Q: What surface of the target does this antibody Fv cover?

A: It lies across several beta strands and adjoining loops of the CBM6 domain from a putative beta-glucuronidase of Formosa agariphila, where exposed hydrophobic side chains sit among charged ones. All structures and binding outcomes here are computed, not measured.

Q: I have these sequences, each numbered sequentially rather than by an antibody scheme.

Target: VDISAEEGVLTGAAKPSREAHRFKGSGFVDFKGGEGSITWYQENDGEPGDYSIRFRYMHNNHGKLHPMKLYVNDEYVRTIEFEPTGGWEKEWKFVPTIIVLQSGANNIKLETTGESGPFIDELFID

Starting heavy chain (HC) and light chain (LC): VH: QVQLVQSGAEVKKPGASVKVSCKAFGYTFTDYGMHWVRQAPGQGLEWVGWIGSNGWRTRYAQKFQGRVTMTRDTSISTAYMELSRLRSDDTAVYYCARFNMHQPGYLDSWGQGTMVTVSS VL: DIQMTQSPSSVSASVGDRVTIACQASQYIESQLNWYQQRPGKAPQLLIYKQSTLQSGVPSRFSGSGSGTDFTLTINSLQPEDFATYYCQQQIDFSTTFGGGTKLEIK

Here is the predicted structure of the unmutated complex.
């Protein structure tokens, strides 16, 4: 399941953007050097349990990881680090992680930690 | 303190099934998944499959699809791997390994291994 | 499937030597690479996870490096207990693949 970041609930400095190449769908989220969050609300029609997810992202801030806190159903899970992808106009990369989902309604949030965030295009849930 | 204790060695004939158990100690069993990995004599590690922390979801290596079933019983903190229609090339040591779901996941504790010998 | 290629398949070295073991993934796995040590007759043990993070209790003479597709395990000042087989493993999701292993033998 592919879910666009810009169609999630955005807070703070997080804004929709189309000002980069090769994003999927209608756009991506740009944190504009500020702090904010993206929340995906997702119905899980499958079994509850462990799911592999990936964030599609881009940034070229060498030496920076733009750590973001991951919450699932309002519980902190871990902090995600985003290695530079090689350029602001180069290919988007994925960062994988594992979460626990309930059957039915879930929310998944990425929140900045004081170092802003990369461009975030999509959440994939396998 | 974390410990995984596996059932004893098995000798089987081709066509039979084997069920290996892996009892967990020293941690909250339902906070972790479990992988099964085998090693034929003198060979490397080969992944067999994974069962999720609540037992609902599984993934099996393609070569075992249709012959392996992984289950777990949370009341006794025990995971199981059952392999059917055994053949001589299934002879191996079978390990259970606790799946730490950090970023990314890793196998942070291993059982002692269970030797399964398949011979006619 | 992601294939993991380890090299060399074996290496002979002396106590005190520096040894480097390579692992290459068939596709980008970022930092989702783990290393395991298996001493003869024993179960494998986690050595390094997330390509460079040492598991608790692992001596600092072990280090991991690399990213993307090319990774290395380095052992500085080899000790007698380090003669073992070493495996890399990709863990980008629940399905996983091990490298073929590198046997480290005393010279």
């Amino acid at each position: 399941v592919d879910i666009s970041a810009e169609e999630g609930v955005l807070t703070g400095a997080a804004k929709p953007s189309r000002e980069a190449h090769r994003f999927k769908g209608s756009g991506f989220v740009d944190f504009k050097g500020g702090e904010g969050s993206i929340t995906w609300y997702q119905e899980n029609d499958g079994e509850p349990g462990d799911y592999s997810i990936r964030f599609r992202y881009m940034h070229n801030n060498h030496g920076k990881l733009h750590p973001m806190k991951l919450y699932v159903n309002d519980e902190y899970v871990r902090t995600i680090e985003f290695e530079p992808t090689g350029g602001w106009e180069k290919e988007w990369k994925f960062v994988p992680t594992i979460i626990v989902l309930q059957s039915g309604a879930n929310n998944i949030k990425l929140e900045t930690t004081g170092e802003s965030g990369p461009f975030i295009d999509e959440l994939f849930i396998d | 303190q974390v410990q995984l204790v596996q059932s004893g060695a098995e000798v089987k004939k081709p066509g039979a099934s084997v069920k290996v158990s892996c009892k967990a100690f020293g941690y909250t069993f339902t906070d972790y998944g479990m992988h099964w990995v085998r090693q034929a004599p003198g060979q490397g590690l080969e992944w067999v499959g994974w069962i999720g922390s609540n037992g609902w979801r599984t993934r099996y290596a393609q070569k075992f699809q249709g012959r392996v079933t992984m289950t777990r019983d949370t009341s006794i903190s025990t995971a199981y791997m059952e392999l059917s229609r055994l053949r001589s090339d299934d002879t191996a040591v079978y390990y259970c390994a606790r799946f730490n779901m950090h970023q990314p996941g890793y196998l942070d504790s291993w059982g002692q291994g269970t030797m399964v010998t398949v011979s006619s | 499937d992601i294939q993991m290629t380890q090299s060399p398949s074996s290496v002979s070295a002396s106590v005190g030597d520096r040894v480097t073991i390579a692992c290459q993934a068939s596709q980008y796995i970022e930092s989702q690479l783990n290393w395991y040590q298996q001493r003869p007759g024993k179960a494998p043990q986690l050595l390094i996870y997330k390509q460079s993070t040492l598991q608790s209790g692992v001596p600092s003479r072990f280090s991991g490096s690399g990213s993307g597709t090319d990774f290395t395990l380095t052992i500085n000042s080899l000790q007698p207990e380090d003669f073992a087989t070493y495996y890399c493993q990709q863990q980008i999701d629940f399905s996983t693949t091990f490298g073929g292993g590198t046997k480290l033998e005393i010279k």

What happens with HC H102W and Q103L in CDR-H3, plus LC S31R in CDR-L1?

A: This mutant ranks far worse, so the start remains the current lead. Originally, HC His102 and Gln103 skim the target near Arg78, and LC Ser31 hydrogen-bonds to target Glu83. The mutant has no reliable pose, so contacts cannot show which mutation is responsible.

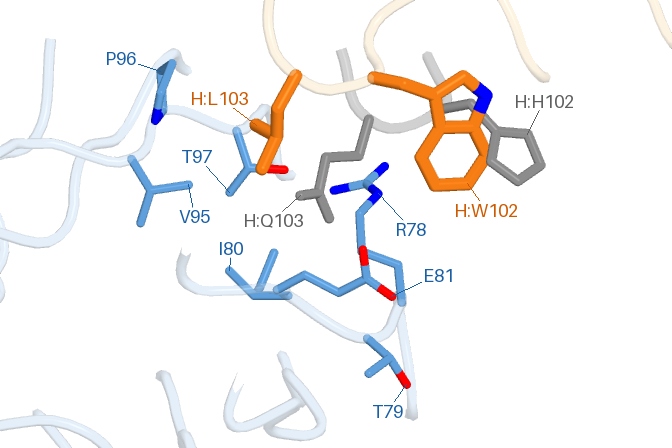
HC Q103L and H102W near target Arg78, Ile80 and Val95, with old side chains gray, new ones orange and target residues blue. Here and below, any dashes link polar atoms that lie close in one sampled model; the discussion ignores those that don't recur across predictions.

Q: What about LC Q32Y in CDR-L1?

A: It is predicted to strengthen binding greatly, and becomes the current lead. Glutamine rests against target Pro96; tyrosine keeps that contact and adds a hydrogen bond to the backbone of target Phe94. An aromatic ring with a polar tip plausibly suits a proline beside exposed backbone. CDR-H3 also gains contacts with target Glu81, Thr97 and Ile98.

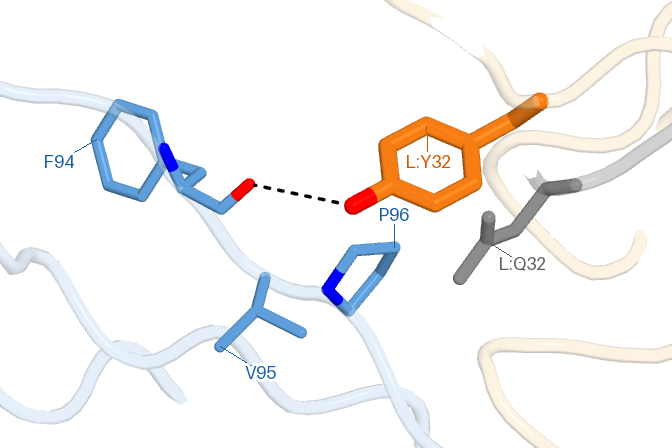
LC Q32Y beside target Phe94, Val95 and Pro96.

Q: And HC W56S and G105L with LC Q51A?

A: The mutant ranks better, and all three carry forward. In CDR-H2, serine trades tryptophan's packing against target Glu47 and Pro48 for a hydrogen bond to the Pro48 backbone. In CDR-H3, leucine reaches target Ile98, where glycine has no lasting contact. LC position 51, in CDR-L2, stays off the target. Covering the hydrophobic isoleucine may help, but no mutation is isolated.

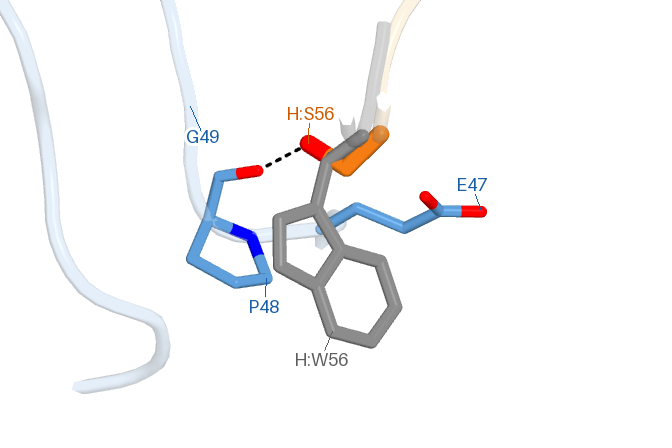
HC W56S beside target Glu47, Pro48 and Gly49.

Q: How does HC S53R fare with LC E30D and F94T?

A: The set is predicted to be neutral and is not kept. Arginine in CDR-H2 forms a salt bridge with target Asp50. Aspartate in CDR-L1 gives up glutamate's hold on target Lys93 and Phe94, while threonine in CDR-L3 exchanges broad aromatic packing for hydrogen bonds to target Ser52. Gains and losses may cancel.

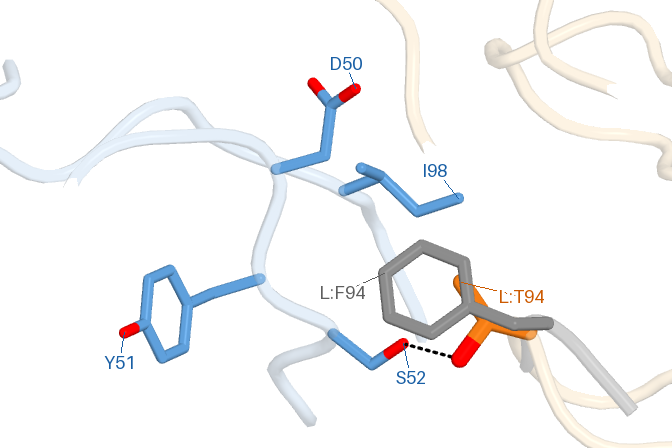
LC F94T near target Asp50, Tyr51, Ser52 and Ile98.

Q: What does LC E30D do alone?

A: It ranks about the same, leaving the current lead in place. Glutamate lies against target Lys93 and Phe94 and hydrogen-bonds to the latter's backbone. The shorter aspartate forms a salt bridge with that lysine instead, apparently an even trade.

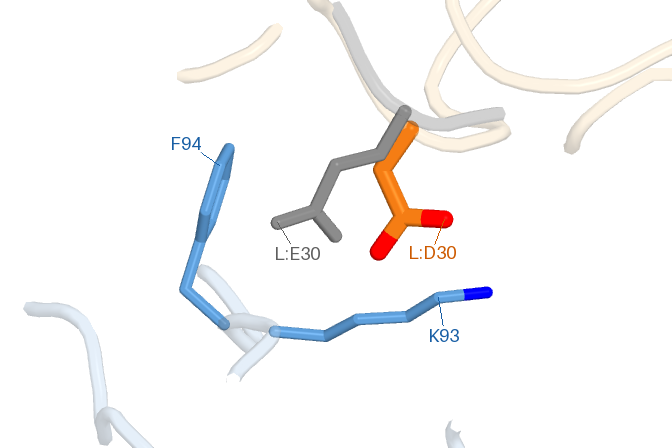
LC E30D beside target Lys93 and Phe94.

Q: Suppose HC S53R and H102G accompany LC E30D?

A: Predicted affinity is essentially unchanged, and the current lead stays. The arginine and aspartate form salt bridges with target Asp50 and Lys93, respectively. Glycine loses histidine's hydrogen bond and packing with target Arg78, but its backbone bonds to target Thr97, which may compensate.

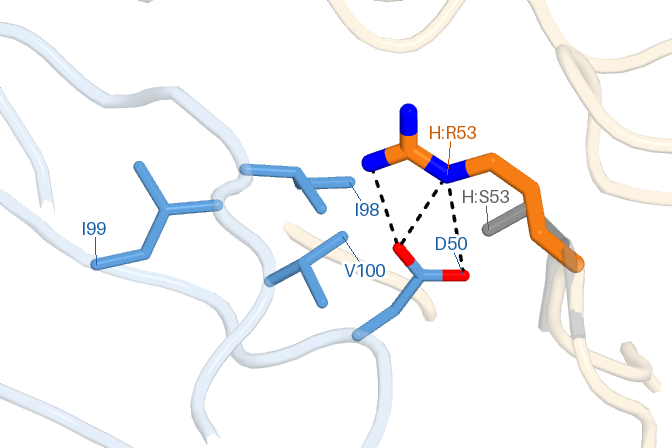
HC S53R with target Asp50, Ile98, Ile99 and Val100.

Q: How about HC Q103E with LC E30D and F94L?

A: This is a slightly poorer predicted binder and is set aside. HC Glu103 still touches target Val95 but loses Ile80 and the hydrogen bond to the Glu81 backbone, perhaps because glutamate lacks glutamine's donor group. LC Leu94 keeps target Ser52 and Ile98 but loses Asp50 and Tyr51. Either could account for the cost; LC Asp30, again paired with target Lys93, is neutral alone.

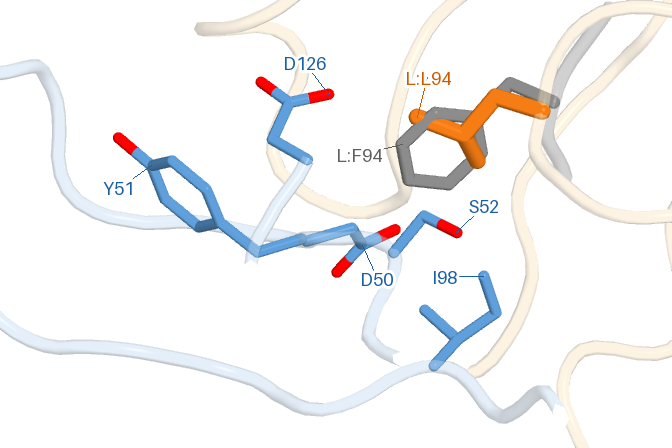
LC F94L near target Asp50, Tyr51, Ser52 and Ile98.

Q: What is the effect of LC D93Q in CDR-L3?

A: It is expected to reduce affinity sharply and is not kept. Aspartate sits near the like charge of target Asp126, whereas glutamine only grazes that area, so one might anticipate relief. HC Gln103 loses its bond to target Glu81, but a neutral mutant loses that too. The contacts do not explain this drop.

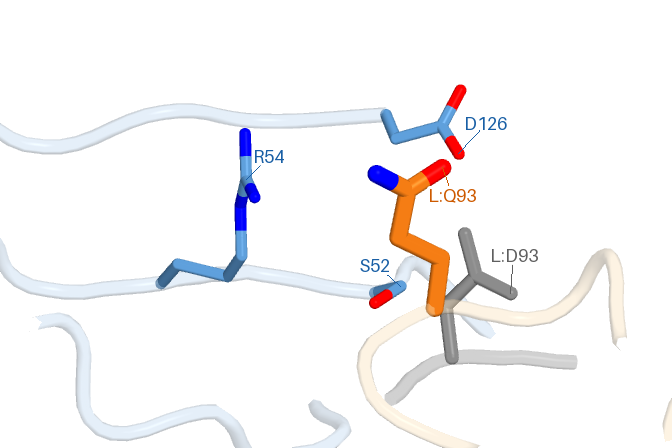
LC D93Q near target Ser52, Arg54 and Asp126.

Q: And HC M101P and H102G together with LC E30D?

A: The combination is predicted to be beneficial and becomes the current lead. Proline retains methionine's packing and backbone hydrogen bond with target Ile98. Both new HC residues bond through their backbones to target Thr97, while histidine's contact with target Arg78 goes. LC Asp30 makes only glancing contact. CDR-H3 may fit the strand better, though no single mutation can take the credit.

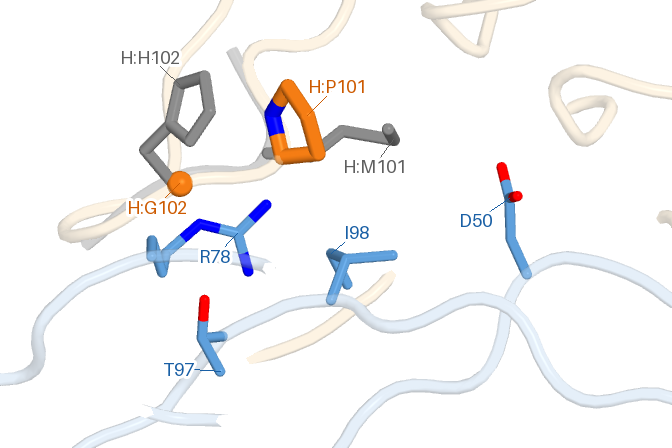
HC M101P and H102G near target Arg78, Thr97 and Ile98.

Q: What comes of HC G33H and W50N with LC Y32V?

A: They are predicted to weaken binding greatly, so the current lead stands. Histidine in CDR-H1 presses against target Asp50 and Ile98, where glycine hardly reaches. Asparagine loses tryptophan's contact with target Asp50, and valine loses tyrosine's hold on target Phe94 and Pro96. The pose shifts and CDR-H2 hydrogen bonds disappear. Crowding, loss of the aromatics, or both could be responsible.

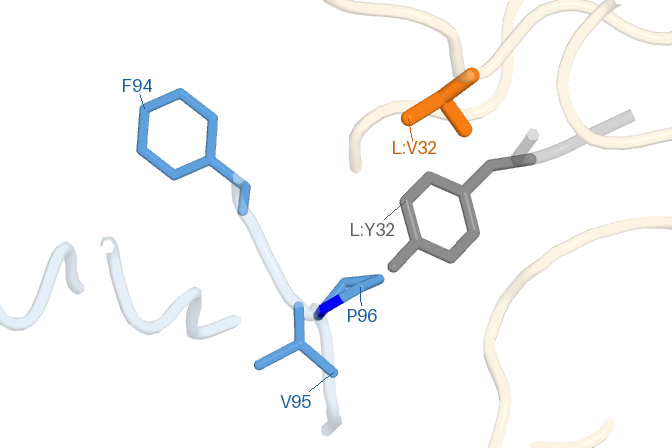
LC Y32V beside target Phe94, Val95 and Pro96.

Q: How do LC I92P, F94L and S95T fare in CDR-L3?

A: They rank level with the current lead and are not adopted. Proline gives up isoleucine's contact with target Phe94, leucine retains only target Ser52 and Ile98, and LC position 95 has no consistent contact either way. This loop appears to tolerate some lost packing.

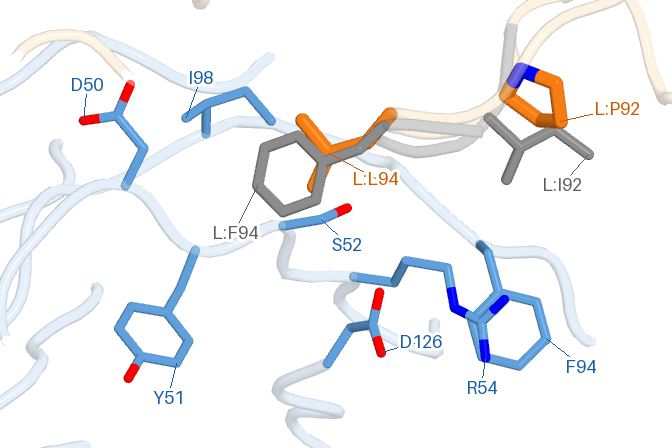
LC F94L and I92P near target Tyr51, Ser52, Phe94 and Ile98.

Q: What about HC P101V and Q103S with LC K50Y?

A: This mutant ranks worse and is dropped. Valine's backbone bonds to target Arg78 instead of Thr97 and Ile98. Serine bonds to the backbone of target Pro96 instead of Glu81. In CDR-L2, tyrosine replaces lysine's salt bridge to target Glu83 with simple packing. Poorer strand pairing or the lost charge pair may contribute.

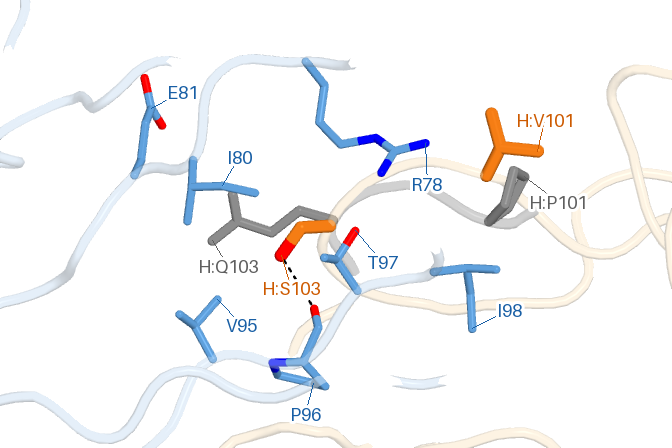
HC Q103S and P101V near target Arg78, Glu81, Pro96, Thr97 and Ile98.

Q: And LC I92E by itself?

A: It is predicted to be neutral, and the current lead is retained. Glutamate loses isoleucine's packing against target Phe94 and only brushes Ser52 and Pro96, suggesting that this hydrophobic contact is dispensable.

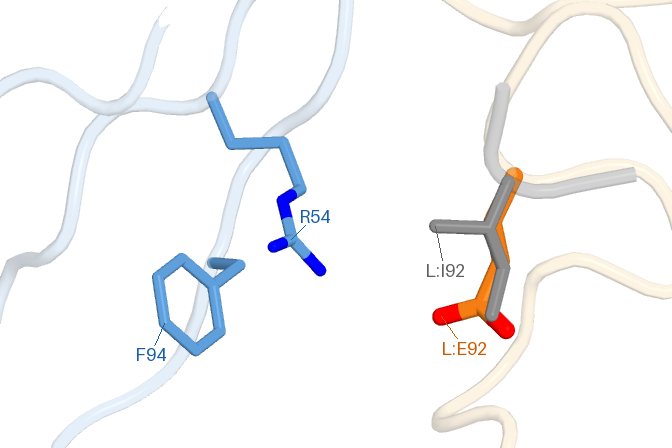
LC I92E near target Arg54 and Phe94.

Q: What does HC S53R do on its own?

A: It ranks about the same, so serine stays. Arginine keeps the backbone hydrogen bond to target Asp50 and replaces serine's side-chain bond with a salt bridge. It also approaches target Arg78, where repulsion may offset any gain.

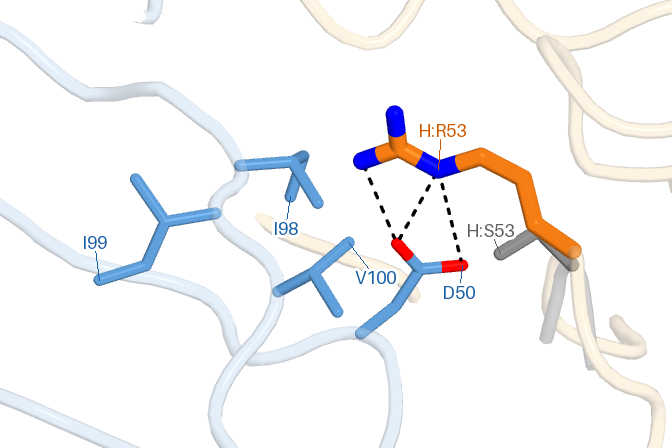
HC S53R beside target Asp50 and Ile98.

Q: What if HC P101M restores the methionine?

A: Little change in affinity is expected, and proline is kept. Methionine preserves the backbone bonds to target Thr97 and Ile98 and adds contacts with Asp50 and Arg78. Those shared bonds, absent in the valine-containing mutant, may matter more than the proline ring itself.

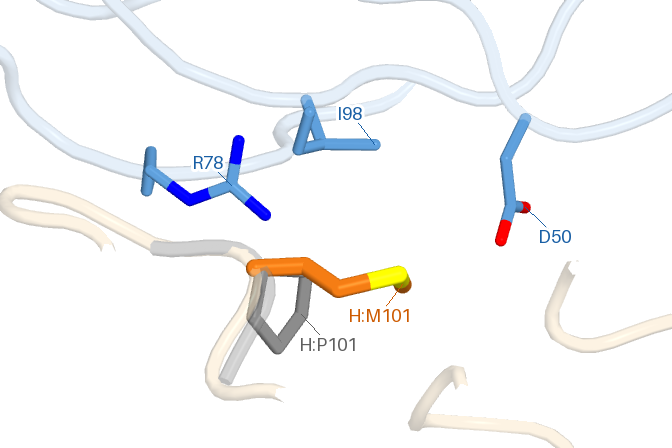
HC P101M near target Asp50, Arg78 and Ile98.

Q: How do HC G33K and R57V fare with LC D93E?

A: They are predicted to be strongly deleterious and are not kept. In the current lead, HC Gly33 lies just beside target Asp50, HC Arg57 in CDR-H2 bonds to that residue's backbone and rests on target Glu47 and Tyr51, and LC Asp93 is near target Asp126. The mutant's placement is too uncertain to describe new contacts or assign blame.

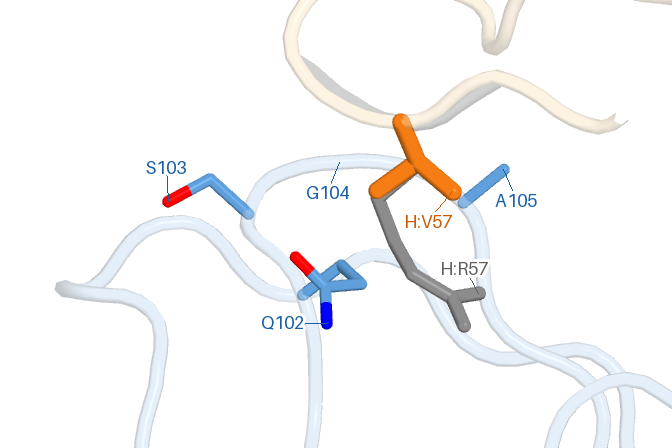
HC R57V with the old binder laid onto the new pose, showing target Gln102, Ser103, Gly104 and Ala105.

Q: Which design ranks best overall?

A: The one carrying HC W56S, M101P, H102G and G105L with LC E30D, Q32Y and Q51A. It ranks far better than the start, and its interface is predicted with confidence.

Its sequence: VH: QVQLVQSGAEVKKPGASVKVSCKAFGYTFTDYGMHWVRQAPGQGLEWVGWIGSNGSRTRYAQKFQGRVTMTRDTSISTAYMELSRLRSDDTAVYYCARFNPGQPLYLDSWGQGTMVTVSS VL: DIQMTQSPSSVSASVGDRVTIACQASQYIDSYLNWYQQRPGKAPQLLIYKASTLQSGVPSRFSGSGSGTDFTLTINSLQPEDFATYYCQQQIDFSTTFGGGTKLEIK

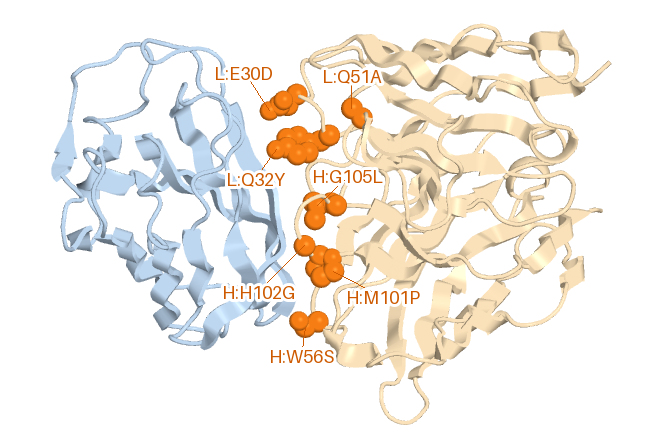
The whole final complex, with the target pale blue, the binder pale orange and side chains that differ from the start as orange spheres.

Q: What does this target want from a binder?

A: The predictions most clearly favor tyrosine at LC position 32, covering target Pro96 and bonding to the Phe94 backbone. They also favor hydrophobic cover for target Ile98, supplied by HC Phe99, Pro101 and Leu105 and LC Phe94. In CDR-H3, proline or methionine at 101 with glycine at 102 allows backbone pairing with the target strand, and glutamine at 103 reaches the backbone of target Glu81.

Around this core, HC Trp50, Ser53 and Arg57 engage target Asp50, and small polar residues at HC 54 and 56 bond to the backbone of target Pro48. HC Arg59 and LC Lys50 offer positive charges to target Asp126 and Glu83, though their individual worth is untested. LC positions 30 and 92 tolerate some change, and an extra salt bridge at HC 53 brings no predicted gain.

The predictions favor keeping LC Asp93 despite the nearby like charge. On the weaker evidence of combined mutations, they disfavor large residues at HC 33, bulky hydrophobic replacements at HC 102 and 103, and stripping the aromatics from HC 50 and LC 32.